Design review: a minibinder against ribose-5-phosphate isomerase

The target is bacterial ribose-5-phosphate isomerase, and the binder is a 66-residue minibinder.

Target sequence: MNLFLGSDHRGFKLKEKLKEWLGQKKIDFVDLGPEKFDPEDDYPDMAQKLALKIVDEKSRGILLCGSGAGMEIAANKVKGIRAAIGFNPQQVRKMVEDDDVNILCLAADYISKFKAFQLTKIFLNSQFINKGKYLRRVEKIKKLEI

Starting binder sequence: QYHIPEEEVDRTLAMSQQVVGNPQGPLTEVQLDRALDDLPDAGRIEFKDLDHEMALFEAIMRRQAQ

A model of the two together, with the target as the first chain:
């Protein structure tokens, strides 16, 4: 499974630490940027860039920002994306299992790098319950997209 | 898997509180995380890997909860 990463300036440092941890755990990823800290970036640009990659490759992504809300909102405007902010392991597991979340948003202002590593591990190791009411509900979410 | 001596926990907590500017009080998880990156060289622990740093981080958080 391909994993894509992206951040704005407020999530940049956390994204770089996550890359170090992923490398240590030998988990492959593609960093969509930024390569250098850019205090003038606009988070919707990265949200769109990553979201389009996720849809195109049917993969998973992680967006790192300050509060998480803007990234989550912007990514969810792209057809085929289900983005959600992750706060704890059980919540992240359930968002994938129940709702087929394909973009995990991490709020760098509110979590440690170690929490981010833990949430990433759970996100990558969780699978959608692709049947019954869960499948029906995700199909209804897709119908809301214009 | 890593054992962190209690003296190292206490010393690192005190230094982290100084970096944050909160010498008396518990540090939040985020404050501690940030402080560990900014410790002065004299007190800086050379971590073997991120799991080693995580063990110290968790030990400090546990120490503050007591």
């Amino acid at each position: 499974m391909n994993l894509f990463l992206g951040s704005d300036h407020r999530g940049f440092k956390l994204k770089e630490k996550l890359k170090e941890w992923l490398g240590q755990k030998k988990i492959d990823f593609v960093d969509l940027g930024p390569e250098k800290f850019d205090p003038e970036d606009d988070y919707p640009d990265m949200a769109q860039k990553l979201a389009l990659k996720i849809v195109d490759e049917k993969s998973r992504g992680i967006l790192l920002c300050g509060s998480g809300a803007g990234m989550e909102i912007a990514a969810n405007k792209v057809k085929g994306i289900r983005a959600a902010i992750g706060f704890n392991p059980q919540q992240v597991r359930k968002m994938v299992e129940d709702d087929d979340v394909n973009i995990l948003c991490l709020a760098a202002d509110y979590i440690s790098k170690f929490k981010a590593f833990q949430l990433t591990k759970i996100f990558l190791n969780s699978q959608f319950i692709n049947k019954g009411k869960y499948l029906r509900r995700v199909e209804k979410i897709k119908k809301l997209e214009i | 898997q890593y054992h962190i001596p209690e003296e190292e926990v206490d010393r690192t907590l005190a230094m982290s509180q100084q970096v944050v500017g909160n010498p008396q009080g518990p540090l939040t998880e985020v404050q501690l995380d940030r402080a560990l990156d900014d410790l002065p060289d004299a007190g800086r622990i050379e971590f073997k890997d991120l799991d080693h740093e995580m063990a110290l981080f968790e030990a400090i958080m546990r120490r503050q909860a007591q």

Nothing here was measured at the bench: every structure, contact and effect on binding described below is a computed prediction.

Trial 1. In this model, V30W/L50D/E53W appears to leave the binder far worse at binding the target, so the starting design stays the best. In that design, binder Val30 on helix 2 rests against target Tyr110 and Ile111. Leu50 on helix 3 covers target Glu20, Trp21, Gln24, Lys113 and Phe117, and Glu53 pairs with Lys113 and touches Phe114. With the replacements, none of the three has a dependable placement. An acidic Asp50 probably suits the largely apolar patch under Leu50 poorly, but the three effects cannot be separated.

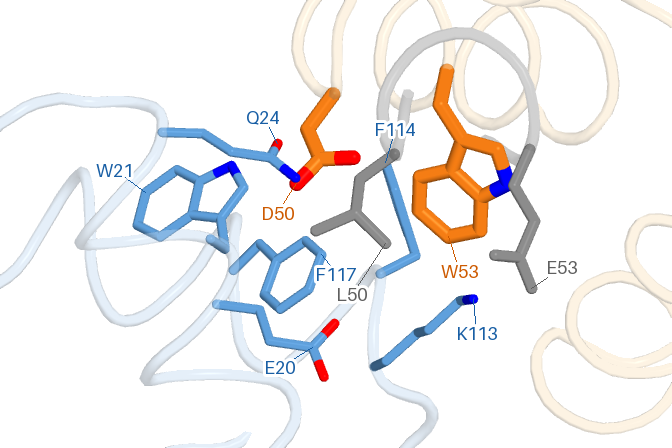
Close-up of L50D and E53W near target Glu20, Trp21, Gln24, Lys113, Phe114 and Phe117, with the old side chains gray, the new ones orange and the target's residues blue. These views use one predicted model apiece and draw its polar contacts as dashes; the text goes by what most predictions agree on, which may be fewer bonds.

Trial 2. Shown here is this binder carrying D33Y/D51I, which is predicted to underperform the best design so far by a wide margin; the starting design is kept. Binder Asp33, on helix 2, forms a salt bridge with target Lys113, hydrogen-bonds to that residue's backbone and lies against Ser112. Asp51, on helix 3, pairs with target Lys25. The model cannot settle where Tyr33 or Ile51 goes. Both replacements remove a negative charge that faces a lysine, which may explain the loss.

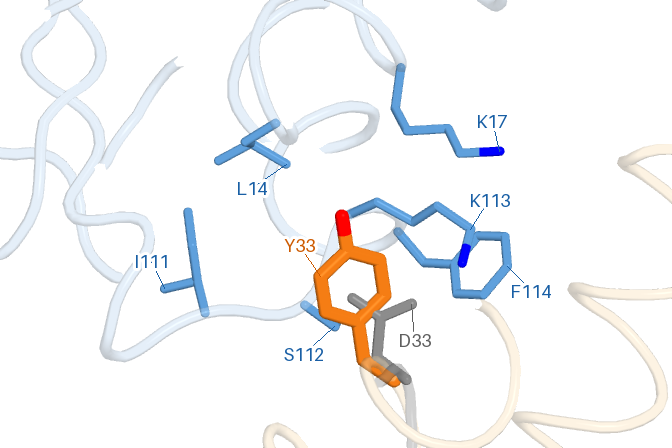
Close-up of D33Y, laid onto the earlier design's pose, near target Ser112, Lys113 and Phe114.

Trial 3. Next to the best design so far, the V30Q/D37P variant is predicted to bind the target worse, and it is set aside. Both positions are on binder helix 2. Val30 lies against target Tyr110 and Ile111, while Asp37 forms salt bridges with target Lys13 and Lys113. Neither Gln30 nor Pro37 is placed with confidence. Proline has no charge to offer the lysines and generally fits poorly within a helix, so D37P may contribute, though V30Q could matter too.

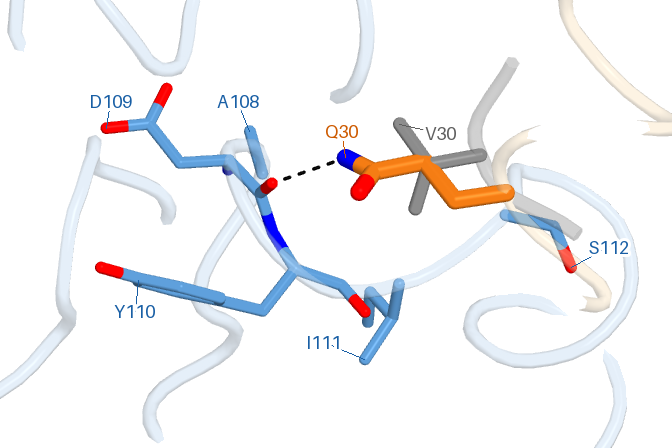
Close-up of V30Q near target Ala108, Asp109, Tyr110, Ile111 and Ser112.

Trial 4. In silico, D33N/M54W should leave affinity for the target about the same, and the starting design remains the reference. Asn33 still lies against target Ser112 and hydrogen-bonds to the backbone of Lys113, but a hydrogen bond to the Lys113 side chain replaces the salt bridge. On helix 3, Met54 touches only target Phe114, whereas Trp54 reaches Trp21, Phe114, Phe117 and Gln118. Binder Asp51 also gains a hydrogen bond to target Trp21. The broader aromatic contact may offset the lost charge pairing.

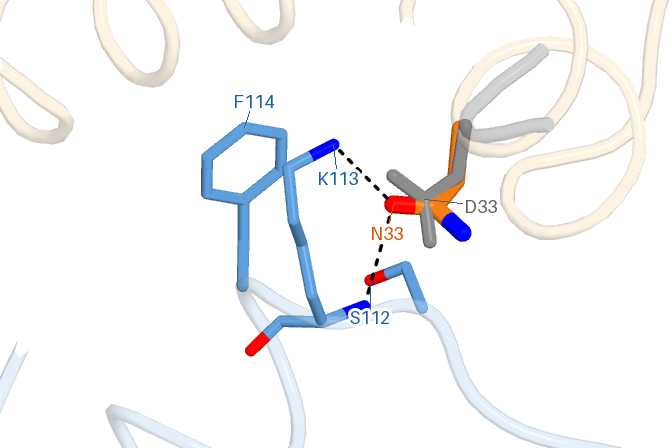
Close-up of D33N near target Ser112, Lys113 and Phe114.

Trial 5. It is V30I/E53Q whose predicted consequences for binding are reported here: binding holds at about the same level, and the starting design is kept. Ile30 shifts its contacts from target Tyr110 and Ile111 to Ile111 and Ser112. Gln53 still touches target Phe114, but it meets Lys113 through a hydrogen bond instead of a salt bridge. Both replacements are close in size to the originals, which may be why so little changes.

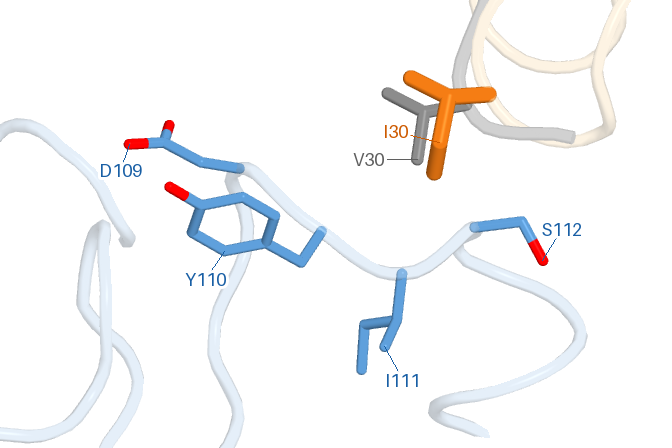
Close-up of V30I near target Asp109, Tyr110, Ile111 and Ser112.

Trial 6. With Q17K/M54Q, the association of this binder with the target is predicted to improve, and the variant becomes the best design so far. Binder residue 17, on helix 1, has no steady target contact as either Gln or Lys. Residue 54, on helix 3, rests on target Phe114 both before and after, now through a polar Gln side chain. The contacts therefore do not explain the gain, and nothing shows which replacement brings it. Both are carried forward.

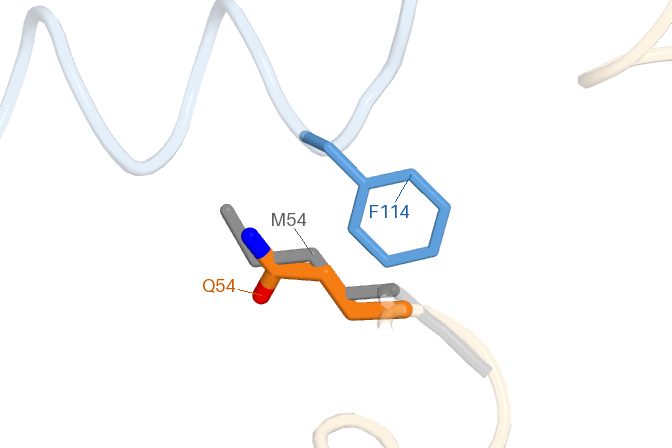
Close-up of M54Q near target Phe114.

Trial 7. In this model, V30R/D49E appears to leave the binder far worse at binding the target, and the best design so far is unchanged. Val30 sits against target Tyr110 and Ile111. Asp49, in the loop before helix 3, makes only marginal contact with target Gln24. Neither Arg30 nor Glu49 has a reliable position in the prediction. A long, charged arginine is a poor substitute for a small apolar valine beside Ile111, so V30R may be the more costly change, but the pair is untested separately.

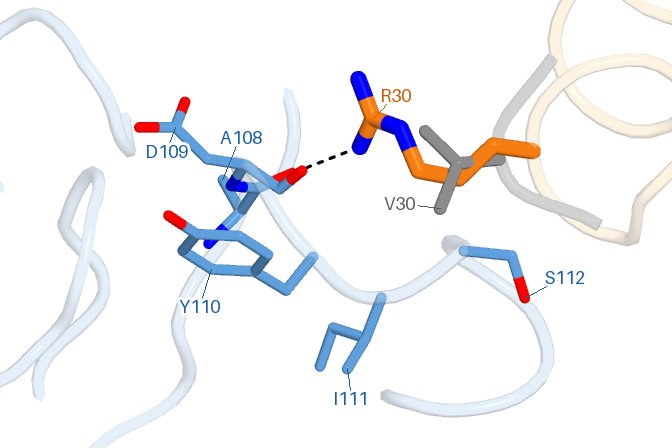
Close-up of V30R near target Ala108, Asp109, Tyr110, Ile111 and Ser112.

Trial 8. Shown here is this binder carrying D37E/L50E, which is predicted to underperform the best design so far by a wide margin and is not kept. Asp37 pairs with target Lys13 and Lys113. Leu50 covers target Glu20, Trp21, Gln24 and Phe117, and its backbone hydrogen-bonds to Gln24. The model commits to no position for either new glutamate. D37E preserves the negative charge, whereas L50E puts one on an apolar contact and near target Glu20, a likely source of trouble.

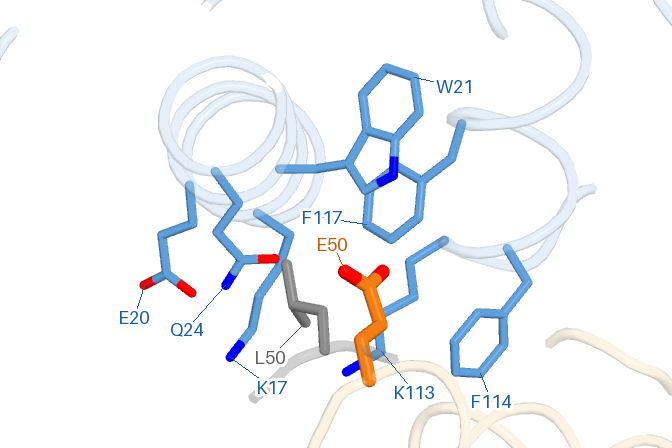
Close-up of L50E near target Lys17, Glu20, Trp21, Gln24, Lys113, Phe114 and Phe117.

Trial 9. Next to the best design so far, the Q18E/L50K/Q54E variant is predicted to bind the target far worse, so it goes no further. Gln18, on helix 1, has no steady target contact. Leu50 covers target Glu20, Trp21, Gln24 and Phe117, and Gln54 rests on target Phe114. All three new side chains are left without a trustworthy placement. Lys50 and Glu54 both bring charge to places where the binder meets aromatic rings, which may weaken the fit, though no single replacement can be blamed.

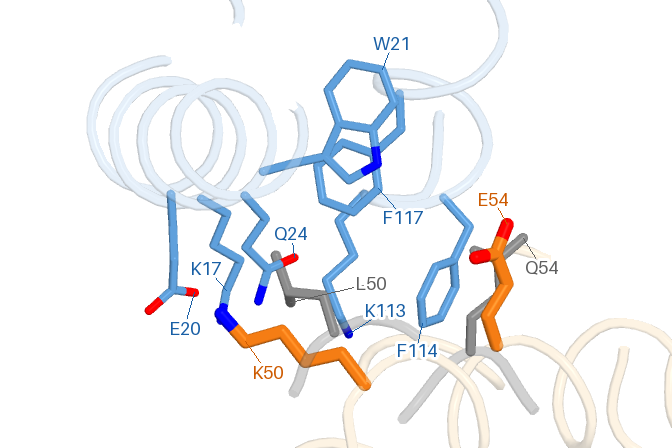
Close-up of L50K and Q54E near target Lys17, Glu20, Trp21, Gln24, Lys113, Phe114 and Phe117.

Trial 10. In silico, D49S/L50R/Q54F should lower affinity for the target substantially, and the best design so far stands. The loop residue Asp49 lies at the edge of target Gln24, Leu50 covers Glu20, Trp21, Gln24 and Phe117, and Gln54 rests on Phe114. No firm contacts can be read for Ser49, Arg50 or Phe54. An aromatic Phe54 might be expected to suit target Phe114, so the charged Arg50 is a plausible culprit, but the grouping leaves this open.

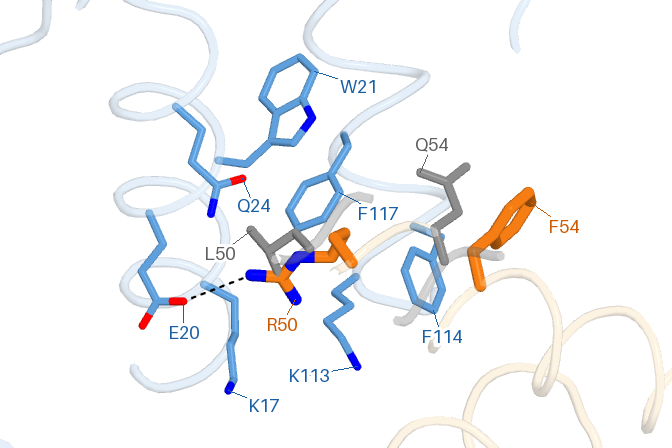
Close-up of L50R and Q54F near target Lys17, Glu20, Trp21, Gln24, Lys113, Phe114 and Phe117.

Trial 11. It is D33W/R34M/Q54I whose predicted consequences for binding are reported here: binding worsens greatly, and the best design so far is retained. On helix 2, Asp33 pairs with target Lys113 and hydrogen-bonds to its backbone, while neighboring Arg34 hydrogen-bonds to the backbone of target Ala108. On helix 3, Gln54 touches Phe114. The new side chains have no clear pose. Trp33 and Met34 cannot replace the charges they displace, which may account for much of the drop.

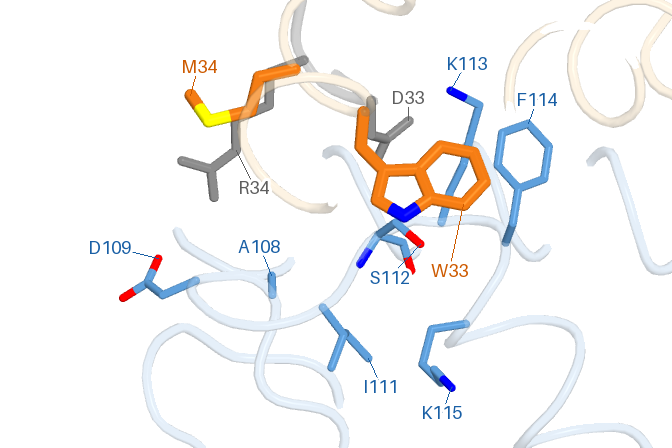
Close-up of D33W and R34M, laid onto the earlier design's pose, near target Ala108, Ser112, Lys113 and Phe114.

Trial 12. With D37E/L50D/E53P, the association of this binder with the target is predicted to deteriorate sharply, and the variant is dropped. Asp37 pairs with target Lys13 and Lys113, Leu50 covers Glu20, Trp21, Gln24 and Phe117, and Glu53 pairs with Lys113 while touching Phe114. None of the replacements can be located confidently. Asp50 loses apolar surface, and Pro53 loses a charge within helix 3; either could be harmful, and the trial does not divide the cost.

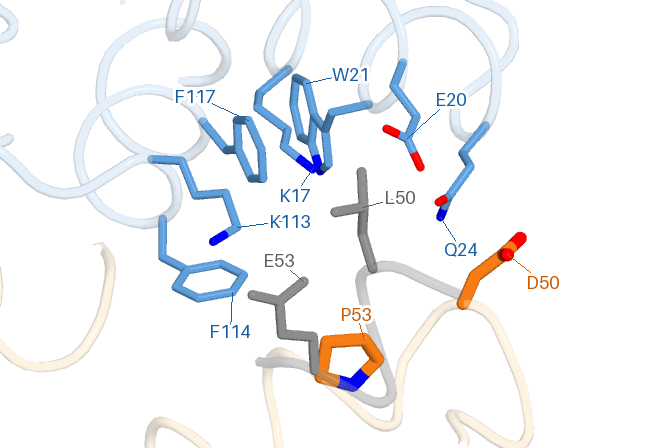
Close-up of L50D and E53P, laid onto the earlier design's pose, near target Glu20, Trp21, Gln24, Lys113, Phe114 and Phe117.

Trial 13. In this model, D33R/E53Y appears to leave the binder far worse at binding the target, and the best design so far does not change. Binder Asp33 and Glu53, on helices 2 and 3, both form salt bridges with target Lys113. Asp33 also hydrogen-bonds to that lysine's backbone, and Glu53 touches Phe114. Arg33 and Tyr53 are not resolved into definite contacts. Arg33 would bring positive charge toward a lysine, and Tyr53 removes a second negative partner, a combination likely to be unfavorable.

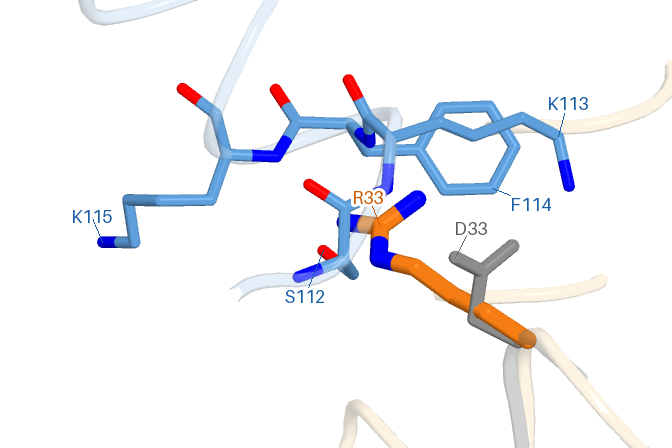
Close-up of D33R, laid onto the earlier design's pose, near target Ser112, Lys113, Phe114 and Lys115.

Trial 14. Shown here is this binder carrying P5S/K48P, which is predicted to underperform the best design so far and is not adopted. Both residues are in binder loops, and neither has a steady target contact before or after replacement. Elsewhere, binder Asp37 gains a salt bridge with target Lys17, which by itself would be expected to help. The contacts thus give no reason for the decline, and the trial does not show whether P5S, K48P or the pair is responsible.

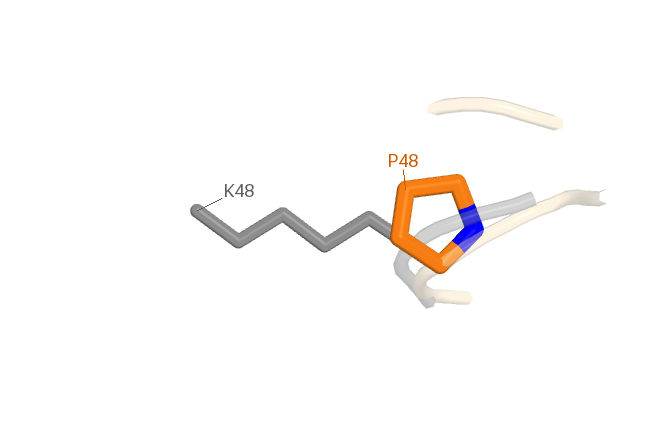
Close-up of K48P, with no target residue close enough to be drawn.

Trial 15. Next to the best design so far, the E29M/D37H/E53Y variant is predicted to bind the target far worse, and it is left behind. Glu29, on helix 2, lies at the margin of target Ser112 and Lys115. Asp37 pairs with target Lys13 and Lys113, and Glu53 pairs with Lys113 and touches Phe114. The prediction gives no secure position for Met29, His37 or Tyr53. All three replacements remove an acidic side chain close to target lysines, which plausibly costs attraction.

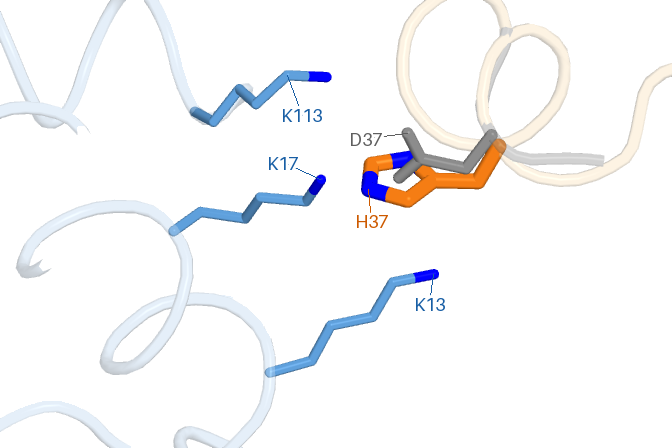
Close-up of D37H, laid onto the earlier design's pose, near target Lys13, Lys17 and Lys113.

Trial 16. In silico, V30F/R34N should lower affinity for the target, and the best design so far stays in place. Phe30 gives up Val30's contacts with target Tyr110 and Ile111 and lies against Asp109 instead. Asn34 loses Arg34's hydrogen bond to the backbone of target Ala108 and has only a glancing contact with Lys13. Asp37 gains a salt bridge with target Lys17, evidently not enough to compensate. Phe30 may be too bulky for valine's place, while the shorter Asn34 loses a polar link.

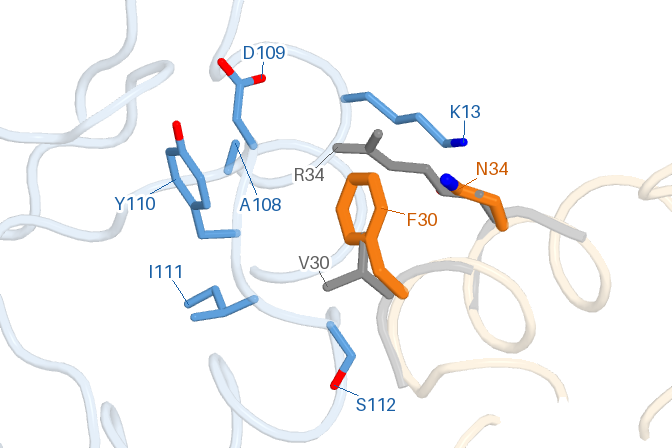
Close-up of V30F and R34N near target Lys13, Ala108, Asp109, Tyr110 and Ile111.

Trial 17. It is D38E/E46K/L50F whose predicted consequences for binding are reported here: binding improves, and all three replacements are carried forward. Residues 38, on helix 2, and 46, in a loop, have no steady target contact before or after. Phe50 keeps Leu50's contacts with target Glu20, Trp21, Gln24 and Phe117 and adds Lys17 and Lys113, although the backbone hydrogen bond to Gln24 is no longer seen. Asp33 now also lies against Lys113, and Asp37 gains a salt bridge with Lys17. The larger aromatic ring is a likely contributor, not a proven one.

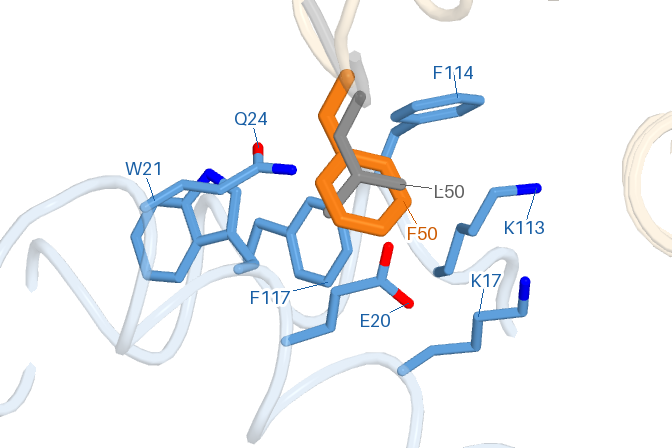
Close-up of L50F near target Lys17, Glu20, Trp21, Gln24, Lys113, Phe114 and Phe117.

Trial 18. With P40K/K48P, the association of this binder with the target is predicted to improve again, and the variant becomes the best design so far. Pro40, on helix 2, has no steady target contact. Lys40 forms a salt bridge with target Glu20, though it also sits near the like-charged target Lys17. Loop residue 48 remains without contact. Phe50 regains its backbone hydrogen bond to Gln24 but no longer touches Lys17. The new opposite-charge pair may help, yet K48P was not tested alone.

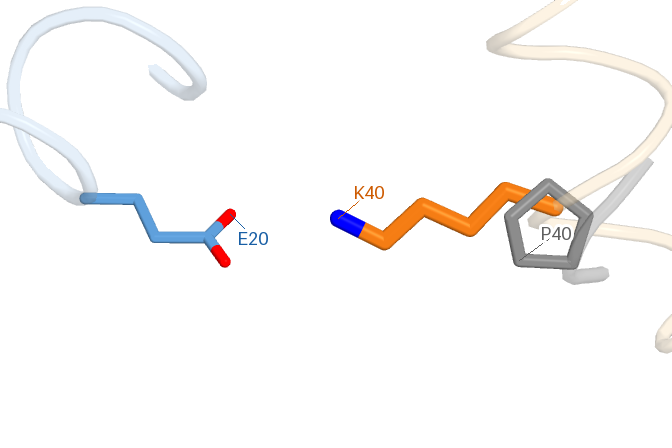
Close-up of P40K near target Glu20.

Trial 19. In this model, D33E/R34L appears to leave the binder far worse at binding the target, so the design from trial 18 is kept. Glu33 still lies against target Ser112 and Lys113 and hydrogen-bonds to the Lys113 backbone, but the salt bridge is gone. Leu34 has no steady contact, so Arg34's hydrogen bond to the backbone of Ala108 is lost, and Val30 no longer touches Ile111. The loss of two polar links may explain the drop, without showing which matters more.

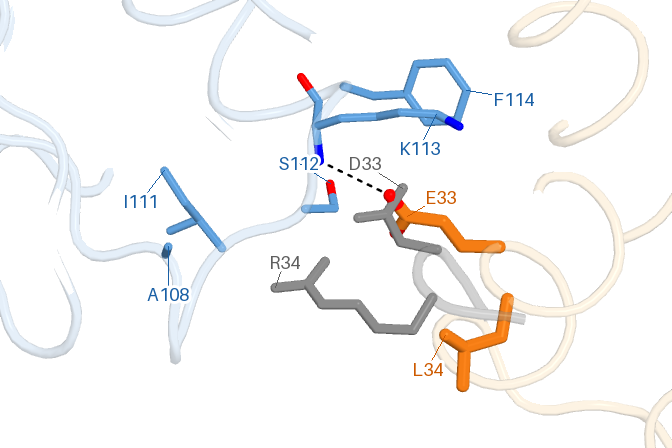
Close-up of D33E and R34L near target Ala108, Ile111, Ser112, Lys113 and Phe114.

The overall best is the design from trial 18, which carries Q17K, D38E, P40K, E46K, K48P, L50F and M54Q and is predicted to bind far better than the start.

Final binder sequence: QYHIPEEEVDRTLAMSKQVVGNPQGPLTEVQLDRALDELKDAGRIKFPDFDHEQALFEAIMRRQAQ

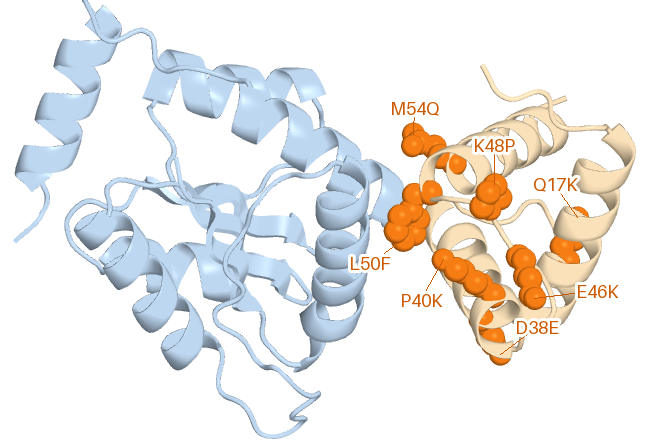
The whole final complex, with the target pale blue, the binder pale orange and the side chains that differ from the start shown as orange spheres.

What this target wants from a binder, as far as the predictions favor anything, is an apolar or aromatic anchor surrounded by well-placed acids. Position 50 is the anchor, over target Trp21 and Phe117. Leucine serves there, and phenylalanine appears in an improved design. Asp, Glu, Lys and Arg all occur in much weaker variants, always with other replacements, so charge is best avoided.

Around target Lys113, the predictions favor acids at 33, 37 and 53. At 33, Asp is the safest choice: Asn appears in a variant that holds level, while Tyr, Trp, Arg and even Glu appear in far weaker ones. At 37, keep Asp, since no variant with Pro, Glu or His holds up. At 53, Glu or possibly Gln is preferable to Trp, Tyr or Pro. Asp51, facing target Lys25, is also worth keeping, though its only replacement came with D33Y.

Position 30 favors a modest apolar side chain, Val or perhaps Ile, over Gln, Arg, Phe or Trp. Arg34 is best kept for its link to the Ala108 backbone, as Met, Asn and Leu all accompany losses. Position 54 accepts Gln, with Trp a possible alternative; Glu, Ile and Phe appear only in poor combinations. Lys40 is a promising partner for target Glu20.

Away from the contacts, the evidence is thinner. K48P appears in one weaker and one stronger variant, so its value seems to depend on its companions or the background. Most of these lessons come from grouped replacements, and testing them singly would be the most useful next step.